Fitting a minibinder to a Cytophagales protein

A site that mixes greasy, polar and charged side chains poses a chemical problem: a binder has to cover nonpolar surface without stripping water from polar groups that it cannot partner. Here the site spans helices and loops of a Cytophagales protein annotated as "twin-arginine translocation pathway signal", and the binder is a helical protein of 71 residues. All structures and binding effects described here are computed rather than measured.

Target sequence: MAGALGGLVSLPAWANGWTTETVQSTRTILSQGQTDLLADFVETIIPATDTPGAKALNVHQFVQKMVADCYPKAVQENFQKGIDSLDGLAKSAYGKSFTEGDTTQRIALLTQLSKSSDSAQKDFYSLVKGLTVRGYTTSEYVMTNLTHYQFIPGHYYGCVPVPQKAVSQTK

Starting binder: SYHLSEEEREKIIEFAAKHFAKNYGDNEEAAKKRFKQNSDEKLYYLKKWVEAEIEGDLGKRIYYVKKAAVA

In silico complex, binder last:
């Protein structure tokens, strides 16, 4: 534990103050349909108000990139399966896909996931919500408006390992 | 409606800058200079957001970051 944590000194360079260009994918683990569902998932967590919602800030692209770059295969697989399962739940509950639901229907399904007795569903919900909040609060929009952060153009590096006790130990 | 003394502003700026240096890889002194550009209201919400991050309260993090962004 100490040796592994001692080697982890920063988040990936692209994760703080990221831009849409930063998260434009050269690697994706989702189909377009899964990506569209994820976009509406994150928008349901952080909707547009007098500030942009998560979808408009491309937070779904941040979430996908974090999972693809920084999480083990088992988490990536549960993430992909969770998206499909959520779409299946929408079809069972409403007769239509998650993305075709209204705001009330989407909130109800996400609430169901958050309270699920199925640990895979709860883990999926918790992962996406946590990454959604992280992506939103570290986005260029937020960092520029709150911190006057000057983004440094240049190269983006791969992810450093996430601390084990914060993430992977819950599986 | 938010009115902060210079002492109160400096305490908030120092608090937030230490948080960003520790958790976001920011340079603490550069962060202080940037945060001084914020209004009293924006600094109040920045403080509340940092407190919510320390507590791990995702709902409060969302609420206060959005309030700070429009202040």
């Amino acid at each position: 534990m100490a040796g592994a944590l001692g080697g982890l000194v920063s988040l990936p360079a692209w994760a703080n103050g990221w831009t849409t260009e930063t998260v434009q994918s050269t690697r994706t683990i989702l189909s377009q349909g899964q990506t569209d569902l994820l976009a509406d998932f994150v928008e349901t967590i952080i909707p547009a108000t007098d500030t942009p919602g998560a979808k408009a800030l491309n937070v779904h692209q941040f979430v996908q990139k974090m999972v693809a770059d920084c999480y083990p295969k088992a988490v990536q697989e549960n993430f992909q399966k969770g998206i499909d399962s959520l779409d299946g739940l929408a079809k069972s509950a409403y007769g239509k896909s998650f993305t075709e639901g209204d705001t009330t229907q989407r909130i109800a399904l996400l609430t169901q996931l958050s309270k699920s007795s199925d640990s895979a569903q709860k883990d999926f919900y918790s992962l996406v919500k946590g990454l959604t909040v992280r992506g939103y609060t570290t986005s260029e929009y937020v960092m520029t408006n709150l911190t006057h952060y000057q983004f440094i153009p240049g190269h983006y590096y791969g992810c450093v390992p996430v601390p084990q006790k914060a993430v992977s130990q819950t599986k | 409606s938010y009115h902060l003394s210079e002492e109160e502003r400096e305490k908030i700026i120092e608090f937030a800058a230490k948080h960003f240096a520790k958790n976001y890889g920011d340079n603490e002194e550069a962060a202080k200079k940037r945060f001084k550009q914020n209004s009293d209201e924006k600094l109040y919400y920045l403080k509340k957001w940092v407190e919510a991050e320390i507590e791990g309260d995702l709902g409060k993090r969302i609420y206060y970051v959005k309030k700070a962004a429009v202040a």

Every edit is made in the binder. Each mutant is compared with the parent sequence, meaning the best design so far, and its edits are kept only if it ranks higher.

Q: Binder Tyr24, in helix 1, touches target Asn16, Thr138 and Met143, and its backbone hydrogen-bonds to that asparagine. Binder Ile62, in helix 4, rests against target Ile46 and Val133. Do Y24L and I62W together enhance binding?

A: No, they greatly reduce predicted binding. The mutant cannot be placed reliably on the target. Leucine may cover too little surface, or tryptophan may crowd its neighbours, but the two effects cannot be separated.

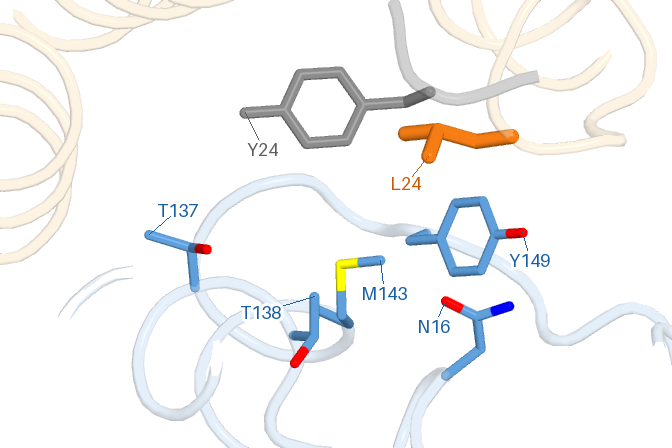
Y24L near target Asn16, Thr138 and Met143, with the old side chain gray, the new one orange and target residues blue. In every panel, a dashed line is a polar contact in that particular model; some don't hold up in repeat predictions, and the text doesn't count them.

Q: Binder Ala69, in helix 4, only grazes target Thr51, Tyr141 and Asn145. What happens to affinity when A69Y is introduced?

A: Predicted affinity falls steeply. No dependable bound structure emerges, though a plausible reason is that a long, rigid aromatic side chain does not fit this space.

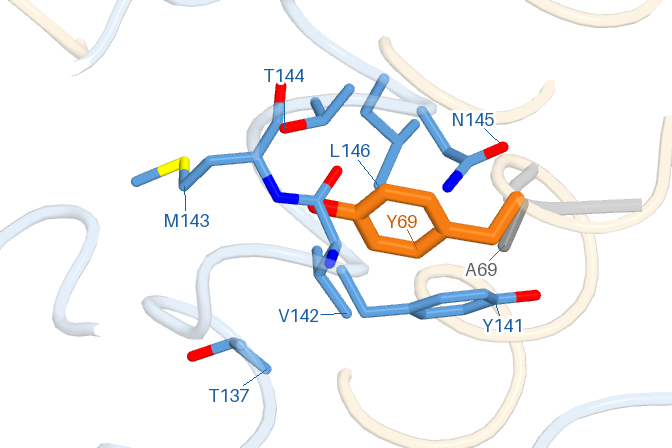
A69Y laid onto the parent's pose, near target Tyr141, Val142, Asn145 and Leu146.

Q: A69N replaces the same lightly engaged alanine with a small amide. Does this mutant retain less affinity than the parent sequence?

A: Yes, it is predicted to retain less, though the loss is milder than with tyrosine. Its placement is also uncertain. The amide may give up water without finding good hydrogen bonds in return.

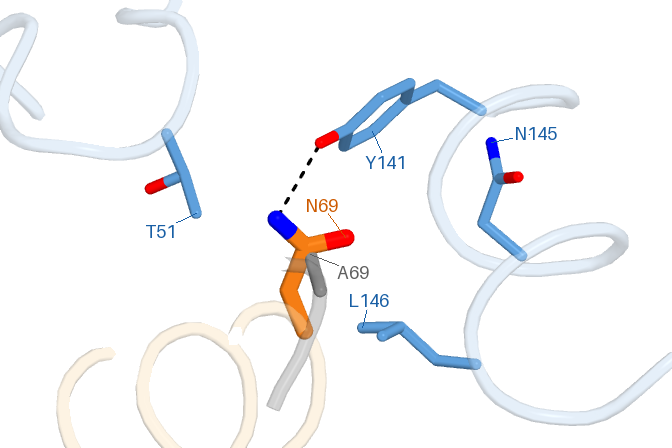
A69N with target Thr51, Tyr141, Asn145 and Leu146.

Q: Binder Asp26, in a loop, has no lasting target contact. Binder Arg34, in helix 2, hydrogen-bonds to the target backbone at Thr147 and lies against its His148 and Tyr149, while binder Ala68, in helix 4, touches target Leu146. Does combining D26N, R34A and A68Y enhance binding?

A: No, computed binding is much weaker, and the complex cannot be modelled with confidence. Losing arginine's hydrogen bond and forcing a ring into an alanine's space are both plausible causes, but neither is tested alone.

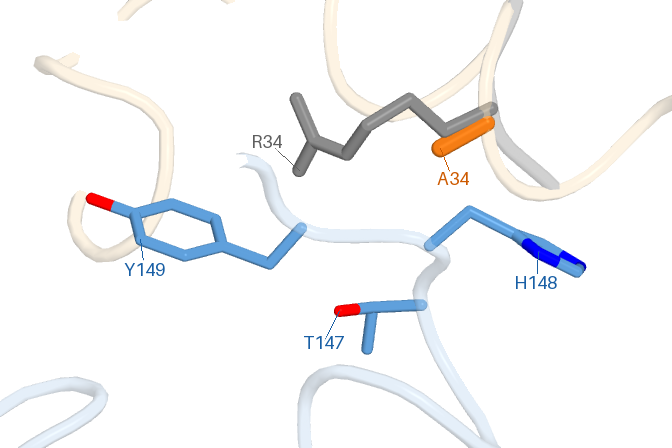
R34A laid onto the parent's pose, beside target Thr147, His148 and Tyr149.

Q: Binder Gly59, in helix 4, makes no consistent contact with the target. What happens to affinity with G59D?

A: Predicted affinity rises, and G59D joins the parent sequence. The aspartate forms a salt bridge with target Lys129. Elsewhere, contacts appear with target Val142, His148 and Tyr149, while hydrogen bonds to target Tyr136, Asn145 and Leu146 drop away. Pairing opposite charges is the likeliest source of the gain.

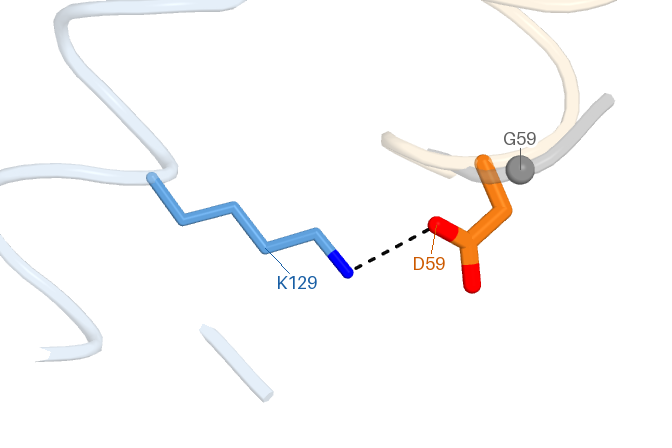
G59D with target Lys129.

Q: Binder Ile62 meets the nonpolar side chains of target Ile46 and Val133. Does the I62F mutant retain less affinity than the parent sequence?

A: Yes, far less by prediction, and it finds no convincing position on the target. Phenylalanine is also hydrophobic, so shape probably matters here. That would fit the earlier loss in the mutant carrying I62W.

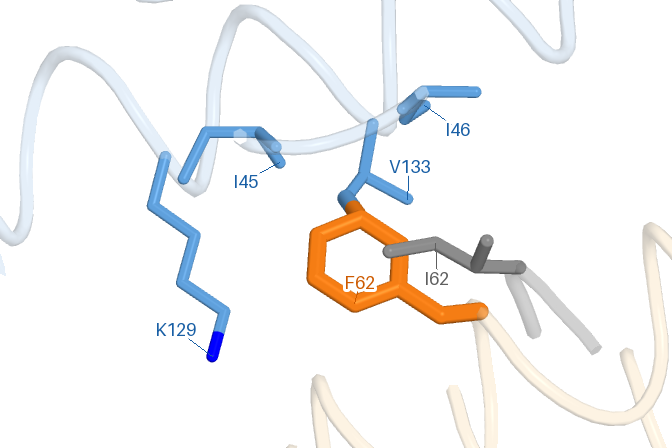
I62F among target Ile45, Ile46, Lys129 and Val133.

Q: Binder Asp59 is paired with target Lys129. Does D59Q, which substitutes a neutral amide, enhance binding?

A: No, it sharply reduces modelled binding. Glutamine only brushes the lysine, and the binder shifts, losing contacts with target Met143, His148 and Tyr149 while gaining one with target Tyr136. This suggests that polarity alone cannot stand in for the negative charge.

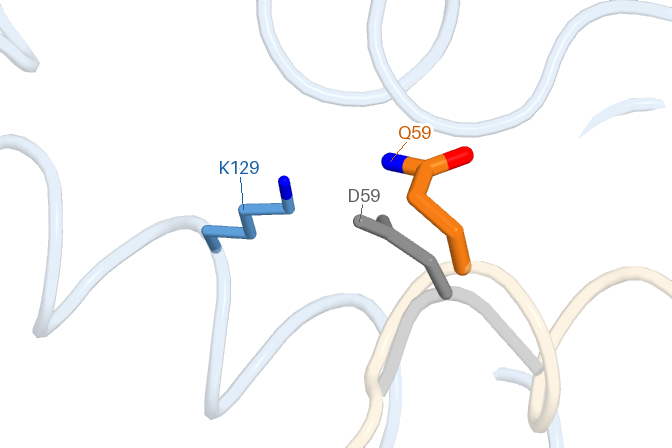
D59Q with target Lys129.

Q: Binder Arg61, in helix 4, leans on target Val133. What happens to affinity when R61I is introduced?

A: Computed affinity rises, and R61I is carried forward. Isoleucine touches the same valine, so the contacts alone do not explain the gain. A compact hydrocarbon may suit this nonpolar neighbour better than a flexible, charged chain does.

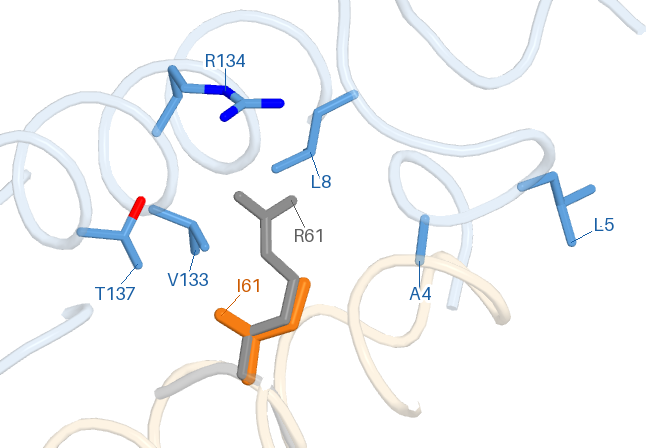
R61I near target Val133, Arg134 and Thr137.

Q: Binder Leu58, in helix 4, lies against target Lys129 and Val133. Does the L58D mutant retain less affinity than the parent sequence?

A: No, it is predicted to retain about the same, so leucine stays. Aspartate keeps only the valine contact and forms no salt bridge with the lysine. Simply placing an acid near a base does not seem to be enough.

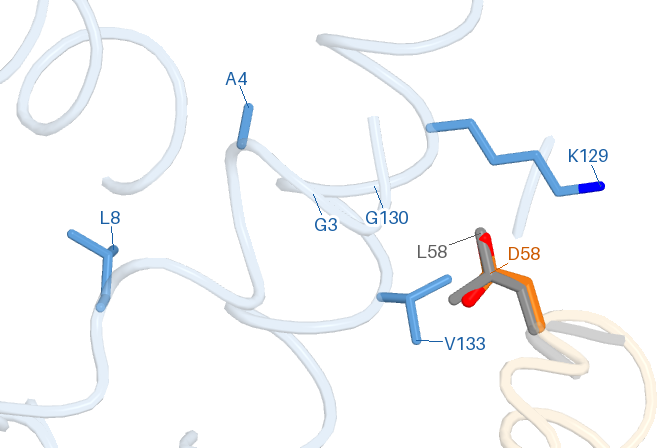
L58D near target Lys129, Gly130 and Val133.

Q: L58F puts a ring in place of that leucine, beside target Lys129 and Val133. Does it enhance binding?

A: No, predicted binding is essentially unaltered, and the edit is not kept. Phenylalanine holds both contacts and also reaches target Ala4, Leu5 and Gly130. The added surface may be too peripheral to matter.

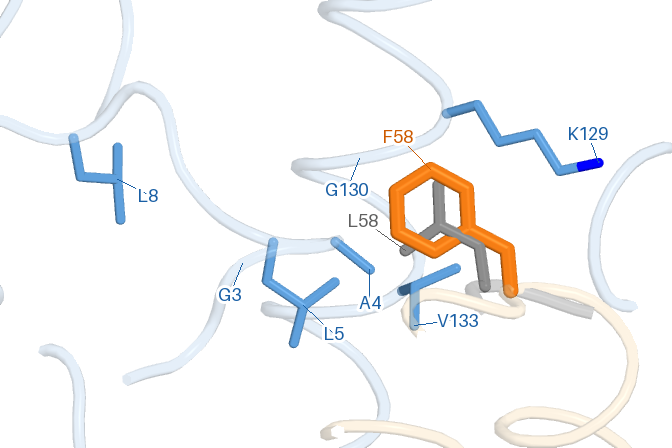
L58F with target Ala4, Leu5, Lys129, Gly130 and Val133.

Q: Binder Asn38, in a loop, can hydrogen-bond to target His148 and the backbone of target Leu146. Binder Trp49, in helix 3, covers target Thr137, Val142, Leu146 and Thr147. What happens to affinity with N38F and W49F together?

A: Modelled affinity rises, and both edits enter the parent sequence. Binder Phe38 rests on target Thr147 and His148, and binder Phe49 on target Thr137 and Leu146. The pose shifts, and binder Gln37 and Ala68 lose their contacts. Nonpolar packing may be worth more here than hydrogen bonds that compete with water, but neither edit can be credited alone.

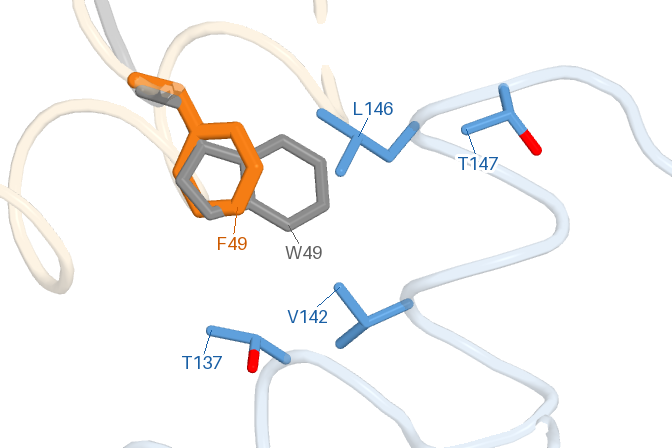
W49F with target Thr137, Val142, Leu146 and Thr147.

Q: Binder Leu58 still touches target Lys129 and Val133. Does the L58P mutant retain less affinity than the parent sequence?

A: No, computed affinity is about the same, and leucine remains. Proline keeps only the lysine contact as the binder shifts. Proline often disrupts helices, but may be tolerated this close to the start of one.

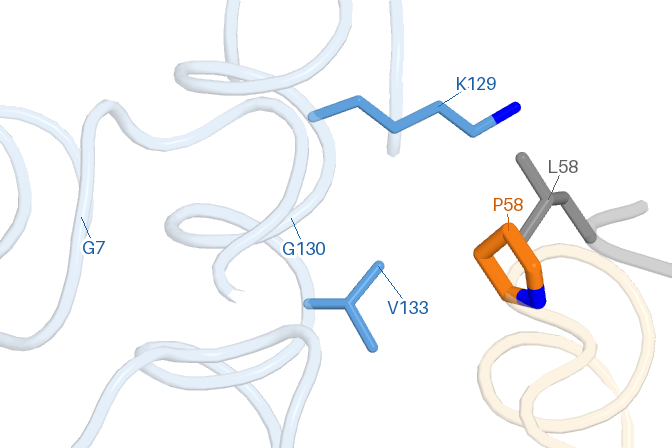
L58P near target Lys129, Gly130 and Val133.

Q: In the binder's loops, Asp26 skims target Tyr149 and Gly56 has no regular partner. Binder Val65, in helix 4, sits against target Tyr136, Thr137 and Leu146. Do D26I, G56N and V65T together enhance binding?

A: No, they greatly reduce predicted binding. The isoleucine meets target Tyr149, and the asparagine touches target Thr170 and hydrogen-bonds to the target backbone at Val167. However, the threonine lets go of target Leu146, the pose shifts, and binder Arg34 loses its hydrogen bond to target Thr147. A hydroxyl in a nonpolar contact is a reasonable suspect, although any of the edits could contribute.

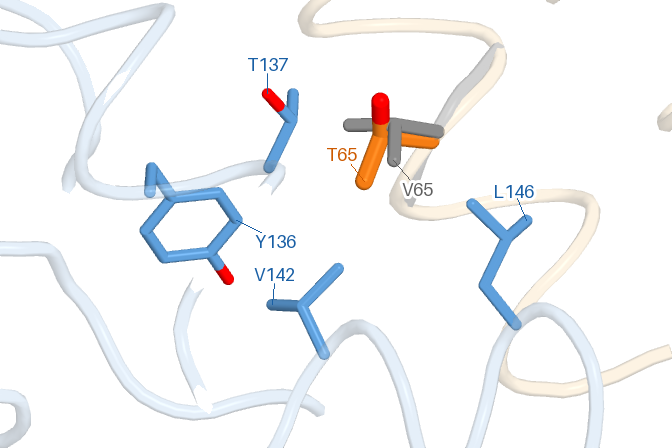
V65T with target Tyr136, Thr137, Val142 and Leu146.

Q: Binder Leu58 contacts target Lys129 and Val133, while binder Ala69 now just reaches target Asn145 and Leu146. What happens to affinity with L58N and A69R?

A: Predicted affinity falls. The new asparagine keeps only the valine contact. The arginine touches target Tyr141 and Asn145 and forms hydrogen bonds with both, but binder Lys66 loses its bonds to target Thr49 and Thr51. Since position 58 tolerates other changes, arginine disturbing that lysine is a plausible, unproven explanation.

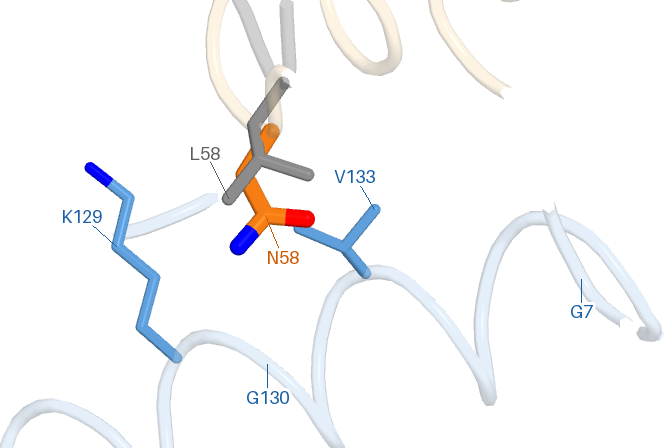
L58N near target Lys129, Gly130 and Val133.

Q: Binder Ala17, in helix 1, has no stable target contact. Binder Leu58 again meets target Lys129 and Val133, and binder Ala69 grazes target Asn145 and Leu146. Does a mutant with A17S, L58E and A69L retain less affinity than the parent sequence?

A: No, it is predicted to hold more, and all three edits are kept. Serine gains no partner, and glutamate keeps the old contacts. Binder Leu69 settles against target Thr51, Val142, Asn145 and Leu146. Elsewhere, binder Asp26 engages target Tyr149, while binder Val65 leaves target Thr137 and binder Lys66 leaves target Tyr136. Filling the space at position 69 with an aliphatic side chain plausibly helps, but no mutant isolates it.

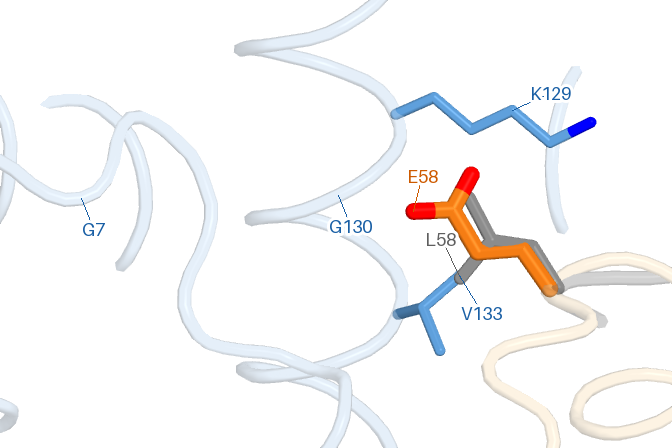
L58E near target Lys129, Gly130 and Val133.

This last mutant is the best design overall, with a confidently modelled interface and predicted binding far better than that of the starting binder. It carries A17S, N38F, W49F, L58E, G59D, R61I and A69L.

Final binder: SYHLSEEEREKIIEFASKHFAKNYGDNEEAAKKRFKQFSDEKLYYLKKFVEAEIEGDEDKIIYYVKKALVA

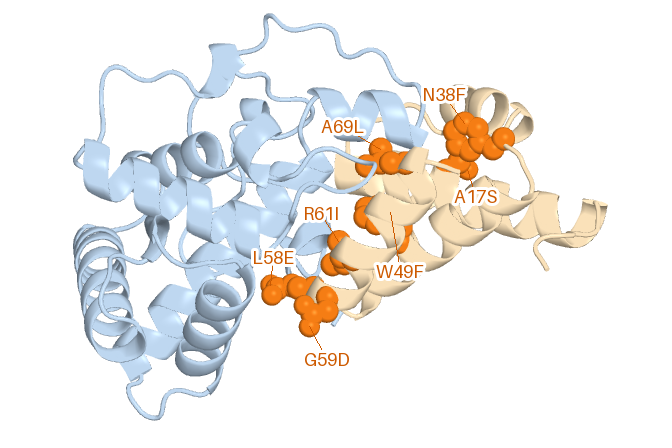
The final complex, with the target pale blue, the binder pale orange and side chains that differ from the start as orange spheres.

The predictions favor a binder whose helix 4 presents aliphatic side chains: Ile61 and Ile62 at target Val133, and Val65 and Leu69 around target Leu146. They also favor an acid at binder position 59 to pair with target Lys129. Single edits support the choices at 59, 61 and 62, whereas those at 65 and 69, like the phenylalanines at 38 and 49, rest on combined edits.

In the best model, binder Phe20, Tyr24, Phe35, Phe38, Leu46 and Phe49 cover the target between Thr137 and His148. Binder Arg34 and Lys42 hydrogen-bond to the target backbone, and binder Lys66 to the target loop around Thr49 and Thr51, so these positions appear to suit long hydrogen-bond donors. Binder position 58 accepts varied chemistry. The predictions argue against an aromatic ring at binder position 62, a neutral replacement at 59, and tyrosine or asparagine at 69. They also suggest caution with arginine at 69, threonine at 65, or trimming binder Tyr24 or Arg34.